Student: Which surface does this minibinder cover on its target, a probable bacterial molybdenum cofactor guanylyltransferase?
Target: MKFSAVILAGGKSSRMGCDKALLQLDGLSLLARQIGLVLSIGASEVFISGRKDADYSAFGCRVLQDRFDDAGPLAGIERALDAASLPLLLVLAVDLPQMSAEFLGRLAANCTATTGAIPRISGQVEPLGAFYPTKMKLELLRAGSETGVPGARDFAARCVTGKLAVYVDCGTRDAKYFRNWNSPADIDSACRT
Starting binder: MRKTLEQKIADLRAFIEAVRNGVDPGTEMLSEEQRREAAESKRKFLENLEGNLRKLEEALARQ

Tutor: It covers a largely hydrophobic helical face around the target's I35, L39 and F59, plus neighbouring loops. The binder's first helix lays F15 against A32, I35 and F59, its second sets F45 against I35, L39, G60 and C61, and the loop between them reaches I41 and A101. All structures and binding effects here are computed estimates, not measurements.

Student: In the first round, what happens to binding with G26→K + Q34→H + L49→Q?

Tutor: It likely goes down. The binder's H34 gains packing and a backbone hydrogen bond at the target's M1, but K26 finds no steady partner and Q49 remains peripheral. The pose shifts, costing the binder's L30 its contact with I41 and S41 its hydrogen bond to the target's A43. These replacements are dropped.

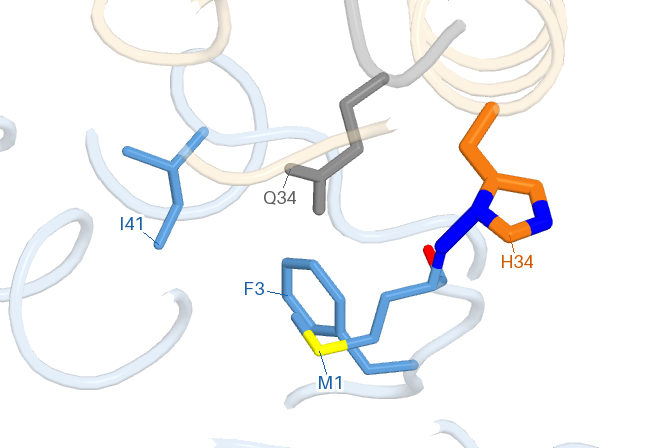
Q34→H near the target's M1, F3 and I41, with the old side chain gray, the new one orange and target residues blue. The close-ups each come from a single predicted structure, whose polar contacts are dashed; the discussion ignores those that don't recur across predictions.

Student: Any binding penalty from F45→Y?

Tutor: Yes, a predicted penalty. This second-helix ring still packs on the target's I35, L39 and C61, trading its G60 contact for a hydrogen bond to F59's backbone. The binder's V19 also loses the target's L39. The new bond apparently doesn't repay the altered packing.

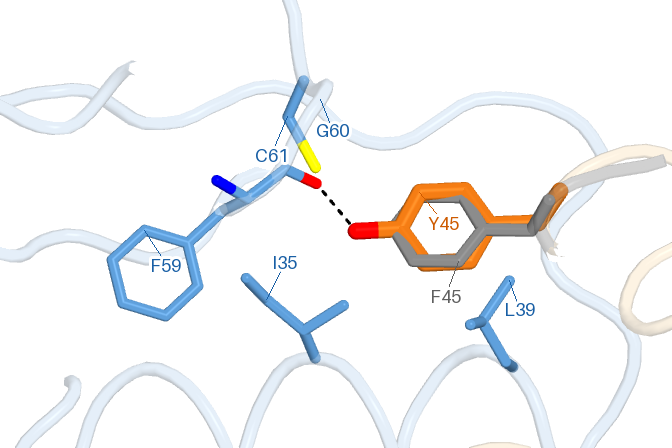
F45→Y beside the target's I35, L39 and F59.

Student: Does S41→R favour binding or disfavour it?

Tutor: The prediction strongly disfavours it. The serine, in the second helix, hydrogen-bonds to the backbone of the target's A43. Arginine bonds to G42 and S44 instead, so it finds partners, but it may be too long to sit comfortably against this loop.

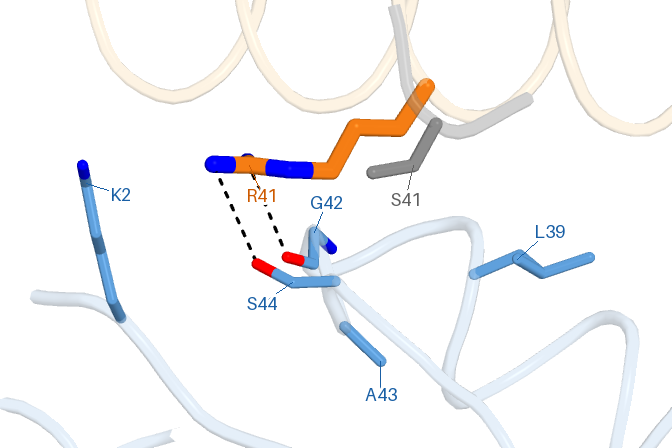
S41→R near the target's G42, A43 and S44.

Student: What happens with A14→Y + L30→D + N48→L?

Tutor: Binding likely falls sharply, and no reliable pose emerges. The binder's A14 and N48 only graze the target, whereas its loop residue L30 packs on I41. Putting a charge against that hydrophobic partner is a plausible cause, though not an isolated one.

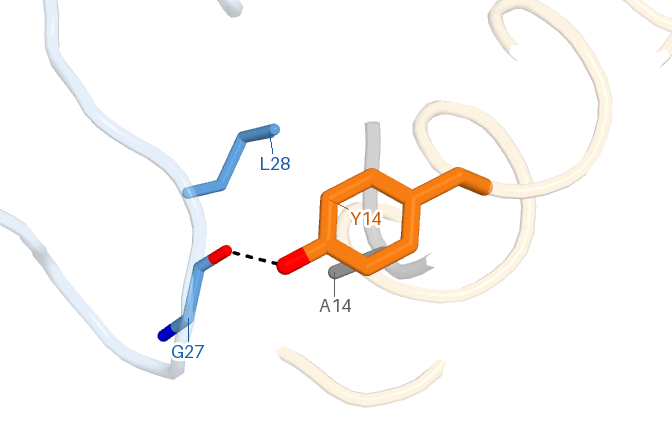
A14→Y near the target's G27 and L28.

Student: Any penalty from T27→N + Q34→F + F45→K?

Tutor: Yes, a large one is predicted. The binder's F34 gains packing on the target's M1 and A108, while N27 has no steady contact. K45 keeps L39 and hydrogen-bonds to the backbone of F59 and G60, but gives up I35 and C61. A charged chain may be a poor substitute for a ring there.

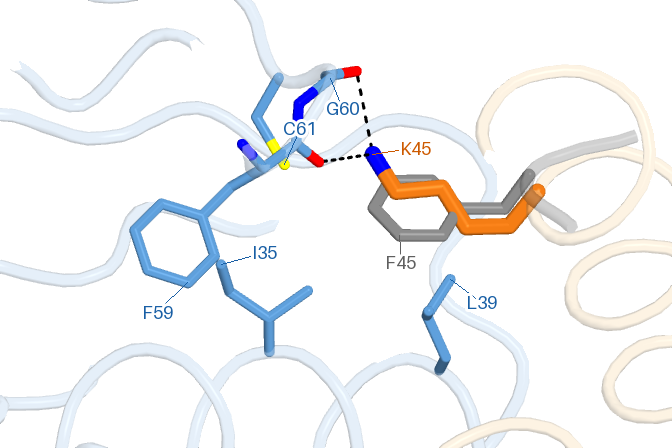
F45→K beside the target's I35, L39, F59 and G60.

Student: Does G26→I + K42→Y + L49→Y favour binding?

Tutor: It is expected to disfavour it heavily. The binder's loop glycine skims the target's A101 and E102, while in the second helix K42 packs on S40 and L49 brushes F59. All three become bulkier, but without a trustworthy pose, crowding is only a guess.

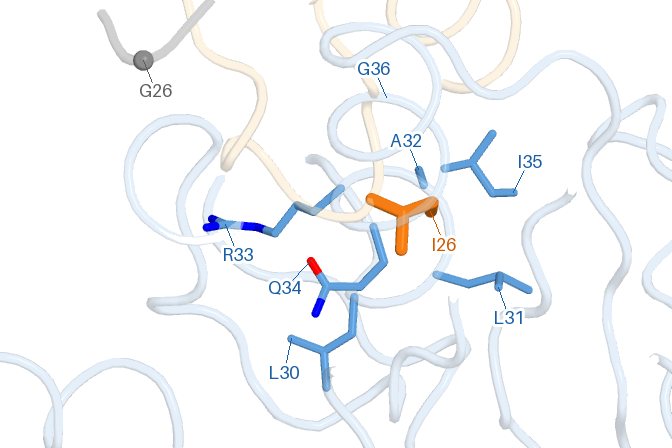
G26→I, laid onto the earlier pose, with the target's L30 through G36.

Student: What does A14→E do to binding?

Tutor: It likely stays put. The first-helix alanine barely reaches the target's G27 and L28. Glutamate packs on G27, while the binder's V19 loses L39. This edge position seems to tolerate a charge without profiting, so the starting binder remains the best design so far.

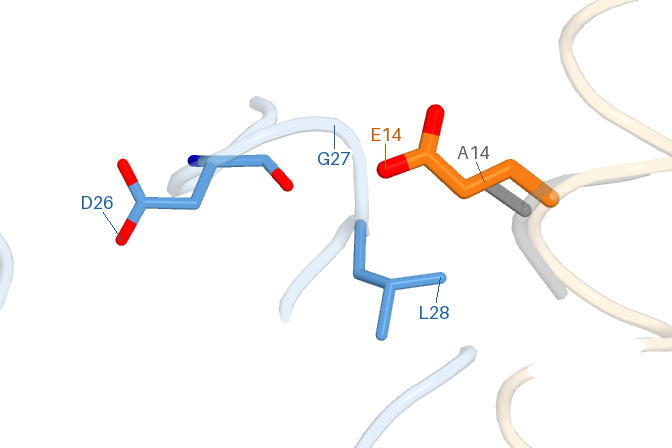
A14→E near the target's D26, G27 and L28.

Student: Any penalty from Q34→H + A38→R + S41→D?

Tutor: Yes, a steep predicted penalty, with no dependable pose. All lie in the second helix. The binder's A38 faces the target's L39 through G42, and S41 bonds to A43. Charges close to that stretch may be hard to accommodate, since they lose contact with water.

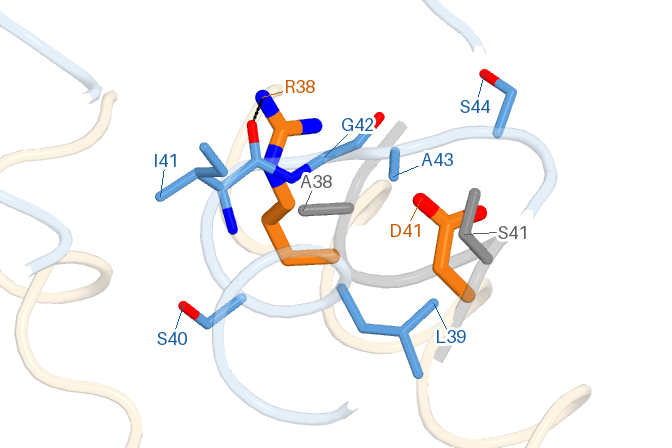
A38→R + S41→D beside the target's L39 through S44.

Student: Is G26→A + L30→Q + N48→L favourable or unfavourable?

Tutor: Very unfavourable, by prediction. The binder adopts a different pose, with L48 on the target's F59 and neither A26 nor Q30 making steady contact. Again a polar residue at binder position 30 accompanies a large drop, but N48→L is present both times, so the blame can't be separated.

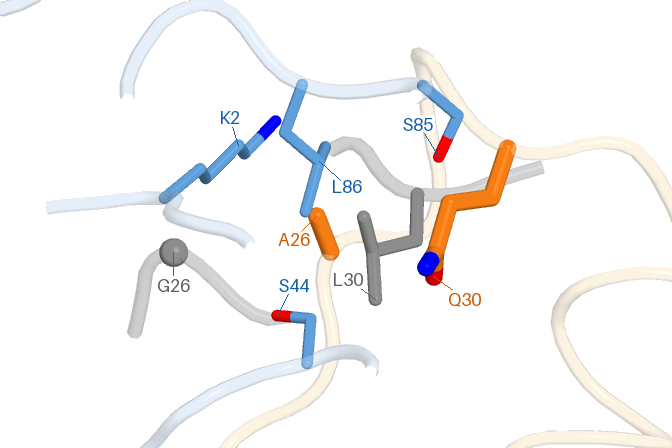
L30→Q + G26→A, with the old binder laid onto the new pose, and the target's K2, S44, S85 and L86.

Student: What happens with D24→E + E37→F + F45→A?

Tutor: Binding likely drops a long way, and the pose is uncertain. The binder's loop residue D24 normally packs on the target's S100 and A101, bonding to A101's backbone, while E37 only skirts M1 and K2. Alanine could hardly fill the space F45 occupies, making it a natural suspect.

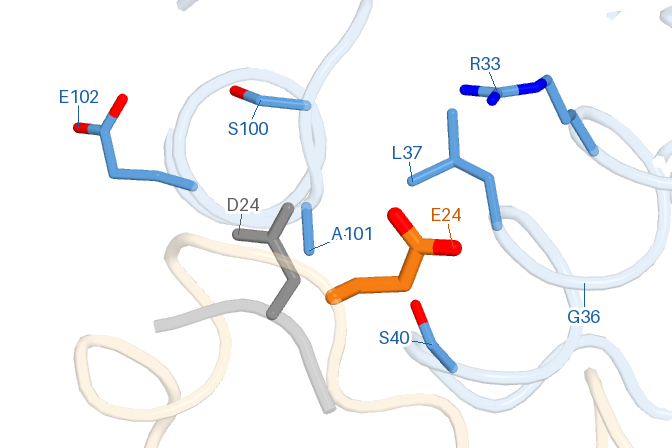
D24→E near the target's L37, S40, S100 and A101.

Student: Any penalty from A14→R + S41→D + F45→N?

Tutor: Yes, a severe one is predicted, again without a credible pose. Besides charging the first helix's edge, this removes the ring from the target's I35 and L39 and puts an acid by A43, where backbone carbonyls could repel it. Any of these might contribute.

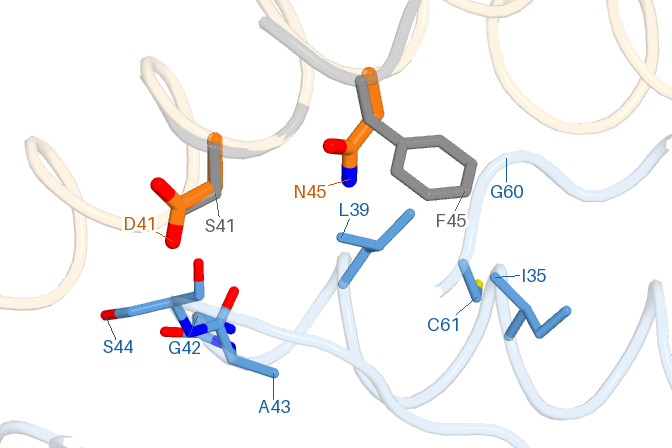
F45→N + S41→D, laid onto the earlier pose, near the target's I35, L39, A43 and G60.

Student: Does A38→L alone favour binding or disfavour it?

Tutor: It strongly disfavours predicted binding, leaving no convincing pose. The alanine only lightly touches the target's L39 through G42, but light contact needn't mean spare room. I infer that the second helix passes too close for leucine.

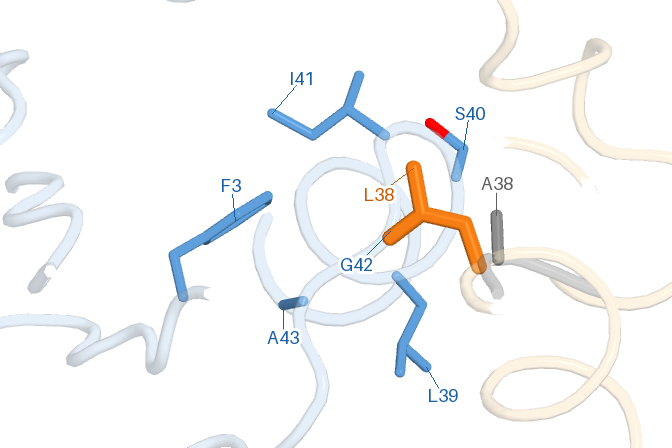
A38→L, laid onto the earlier pose, beside the target's L39 through G42.

Student: What happens to binding in the F45→R variant?

Tutor: It likely plunges, and the binder can't be placed with confidence. This single replacement swaps the ring on the target's I35, L39, G60 and C61 for a long, charged chain, supporting the idea that this mostly nonpolar patch resists burying a charge.

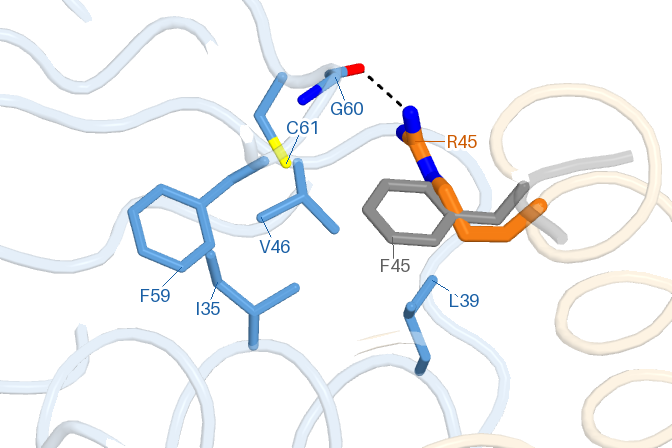
F45→R near the target's I35, L39, F59 and C61.

Student: Any penalty from Q34→M?

Tutor: None; it's a predicted bonus, and this becomes the best design so far. The glutamine, early in the second helix, grazes the target's M1, whereas methionine grazes I41 and A108. A flexible nonpolar chain may suit those neighbours, though such faint contacts don't fully explain the gain.

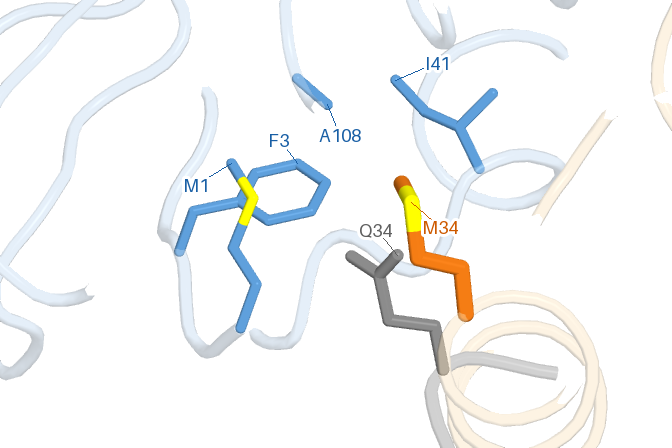
Q34→M near the target's M1, I41 and A108.

Student: On top of that, does P25→D + M29→E + S41→A favour binding or disfavour it?

Tutor: Neither, the prediction suggests, so it isn't kept. In the binder's loop, D25 has no steady partner and E29 packs against the target's like-charged E102. A41 loses the hydrogen bond to A43, while the binder's V23 gains the target's R33 and L37. Gains and losses may cancel.

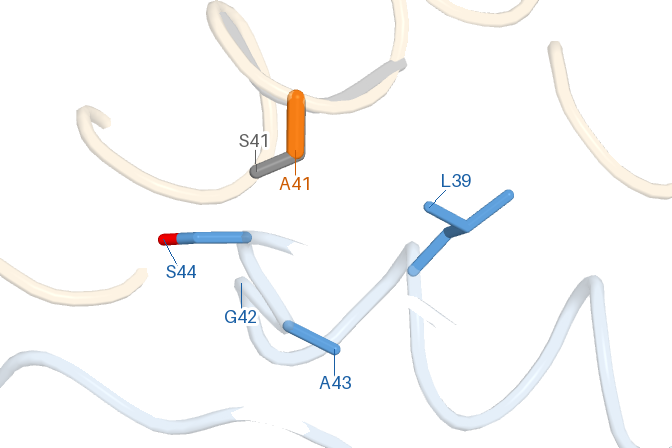
S41→A near the target's L39, G42 and A43.

Student: What happens with E37→K + S41→P + L49→F?

Tutor: Binding likely holds steady, and these aren't kept either. The binder's K37 forfeits the salt bridge that E37 makes with the target's K2 in the best design so far, and P41 loses the A43 bond. F49, however, packs on the target's L39, and V23 again gains contacts. Neither polar link looks indispensable.

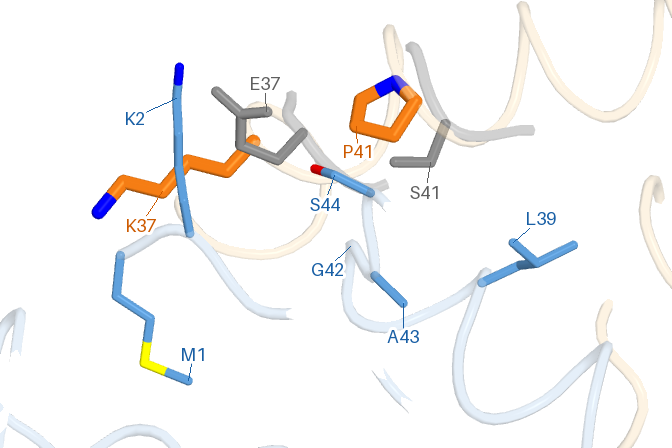
S41→P + E37→K near the target's M1, K2, G42 and A43.

Student: Any penalty from D24→P + A38→G + F45→H?

Tutor: None; a bonus is predicted, and all three are kept. The binder's P24 packs on the target's L37 and S40, and the backbone bond to A101 passes from position 24 to P25. G38 eases off S40 and I41. H45 retains L39 and G60 and loses I35 and C61, but bonds to F59's backbone. Tyrosine makes that bond too and fares worse, so the bond alone is no explanation. Smaller side chains may let the helix settle, but no replacement can be credited individually.

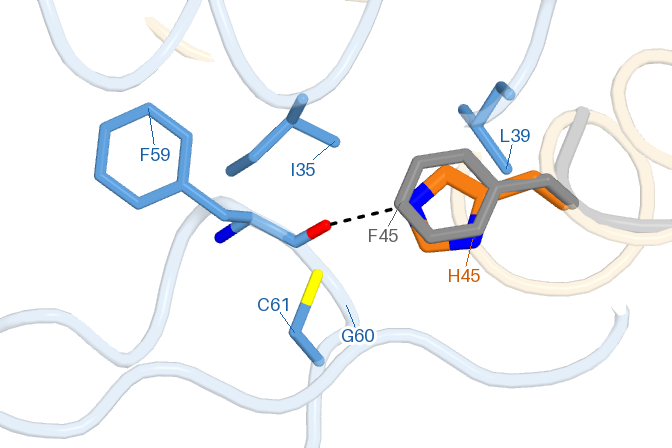
F45→H beside the target's L39, F59 and G60.

Student: Which design is best overall?

Tutor: The one carrying D24→P + Q34→M + A38→G + F45→H, with a confident modelled interface and far better predicted binding than the start.
Final binder: MRKTLEQKIADLRAFIEAVRNGVPPGTEMLSEEMRREGAESKRKHLENLEGNLRKLEEALARQ

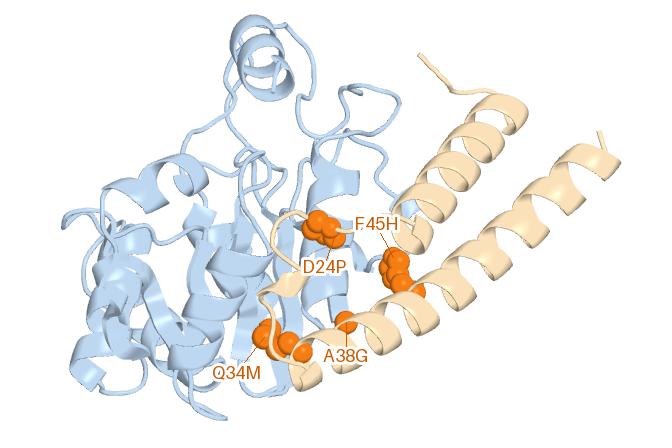
The final complex, with the target pale blue, the binder pale orange and side chains that differ from the start as orange spheres.

Student: So what does this target want from a binder?

Tutor: The predictions favour nonpolar packing across its helical face. Binder F15 covers the target's A32, I35 and F59, and A18 meets L28, although neither is varied here. Binder L30 and M34 share the target's I41, with M34 also reaching G105 and A108 in the final design. In the binder's loop, P24 rests on L37 and S40 while P25 bonds to A101's backbone.

Along the second helix, the predictions favour glycine or alanine at 38, something small at 41, and phenylalanine or, alongside its companion replacements, histidine at 45. They argue against leucine at 38, arginine at 41, and tyrosine or arginine at 45, and more tentatively against a polar residue at 30. Extra hydrogen bonds appear to count for little unless the side chain fits.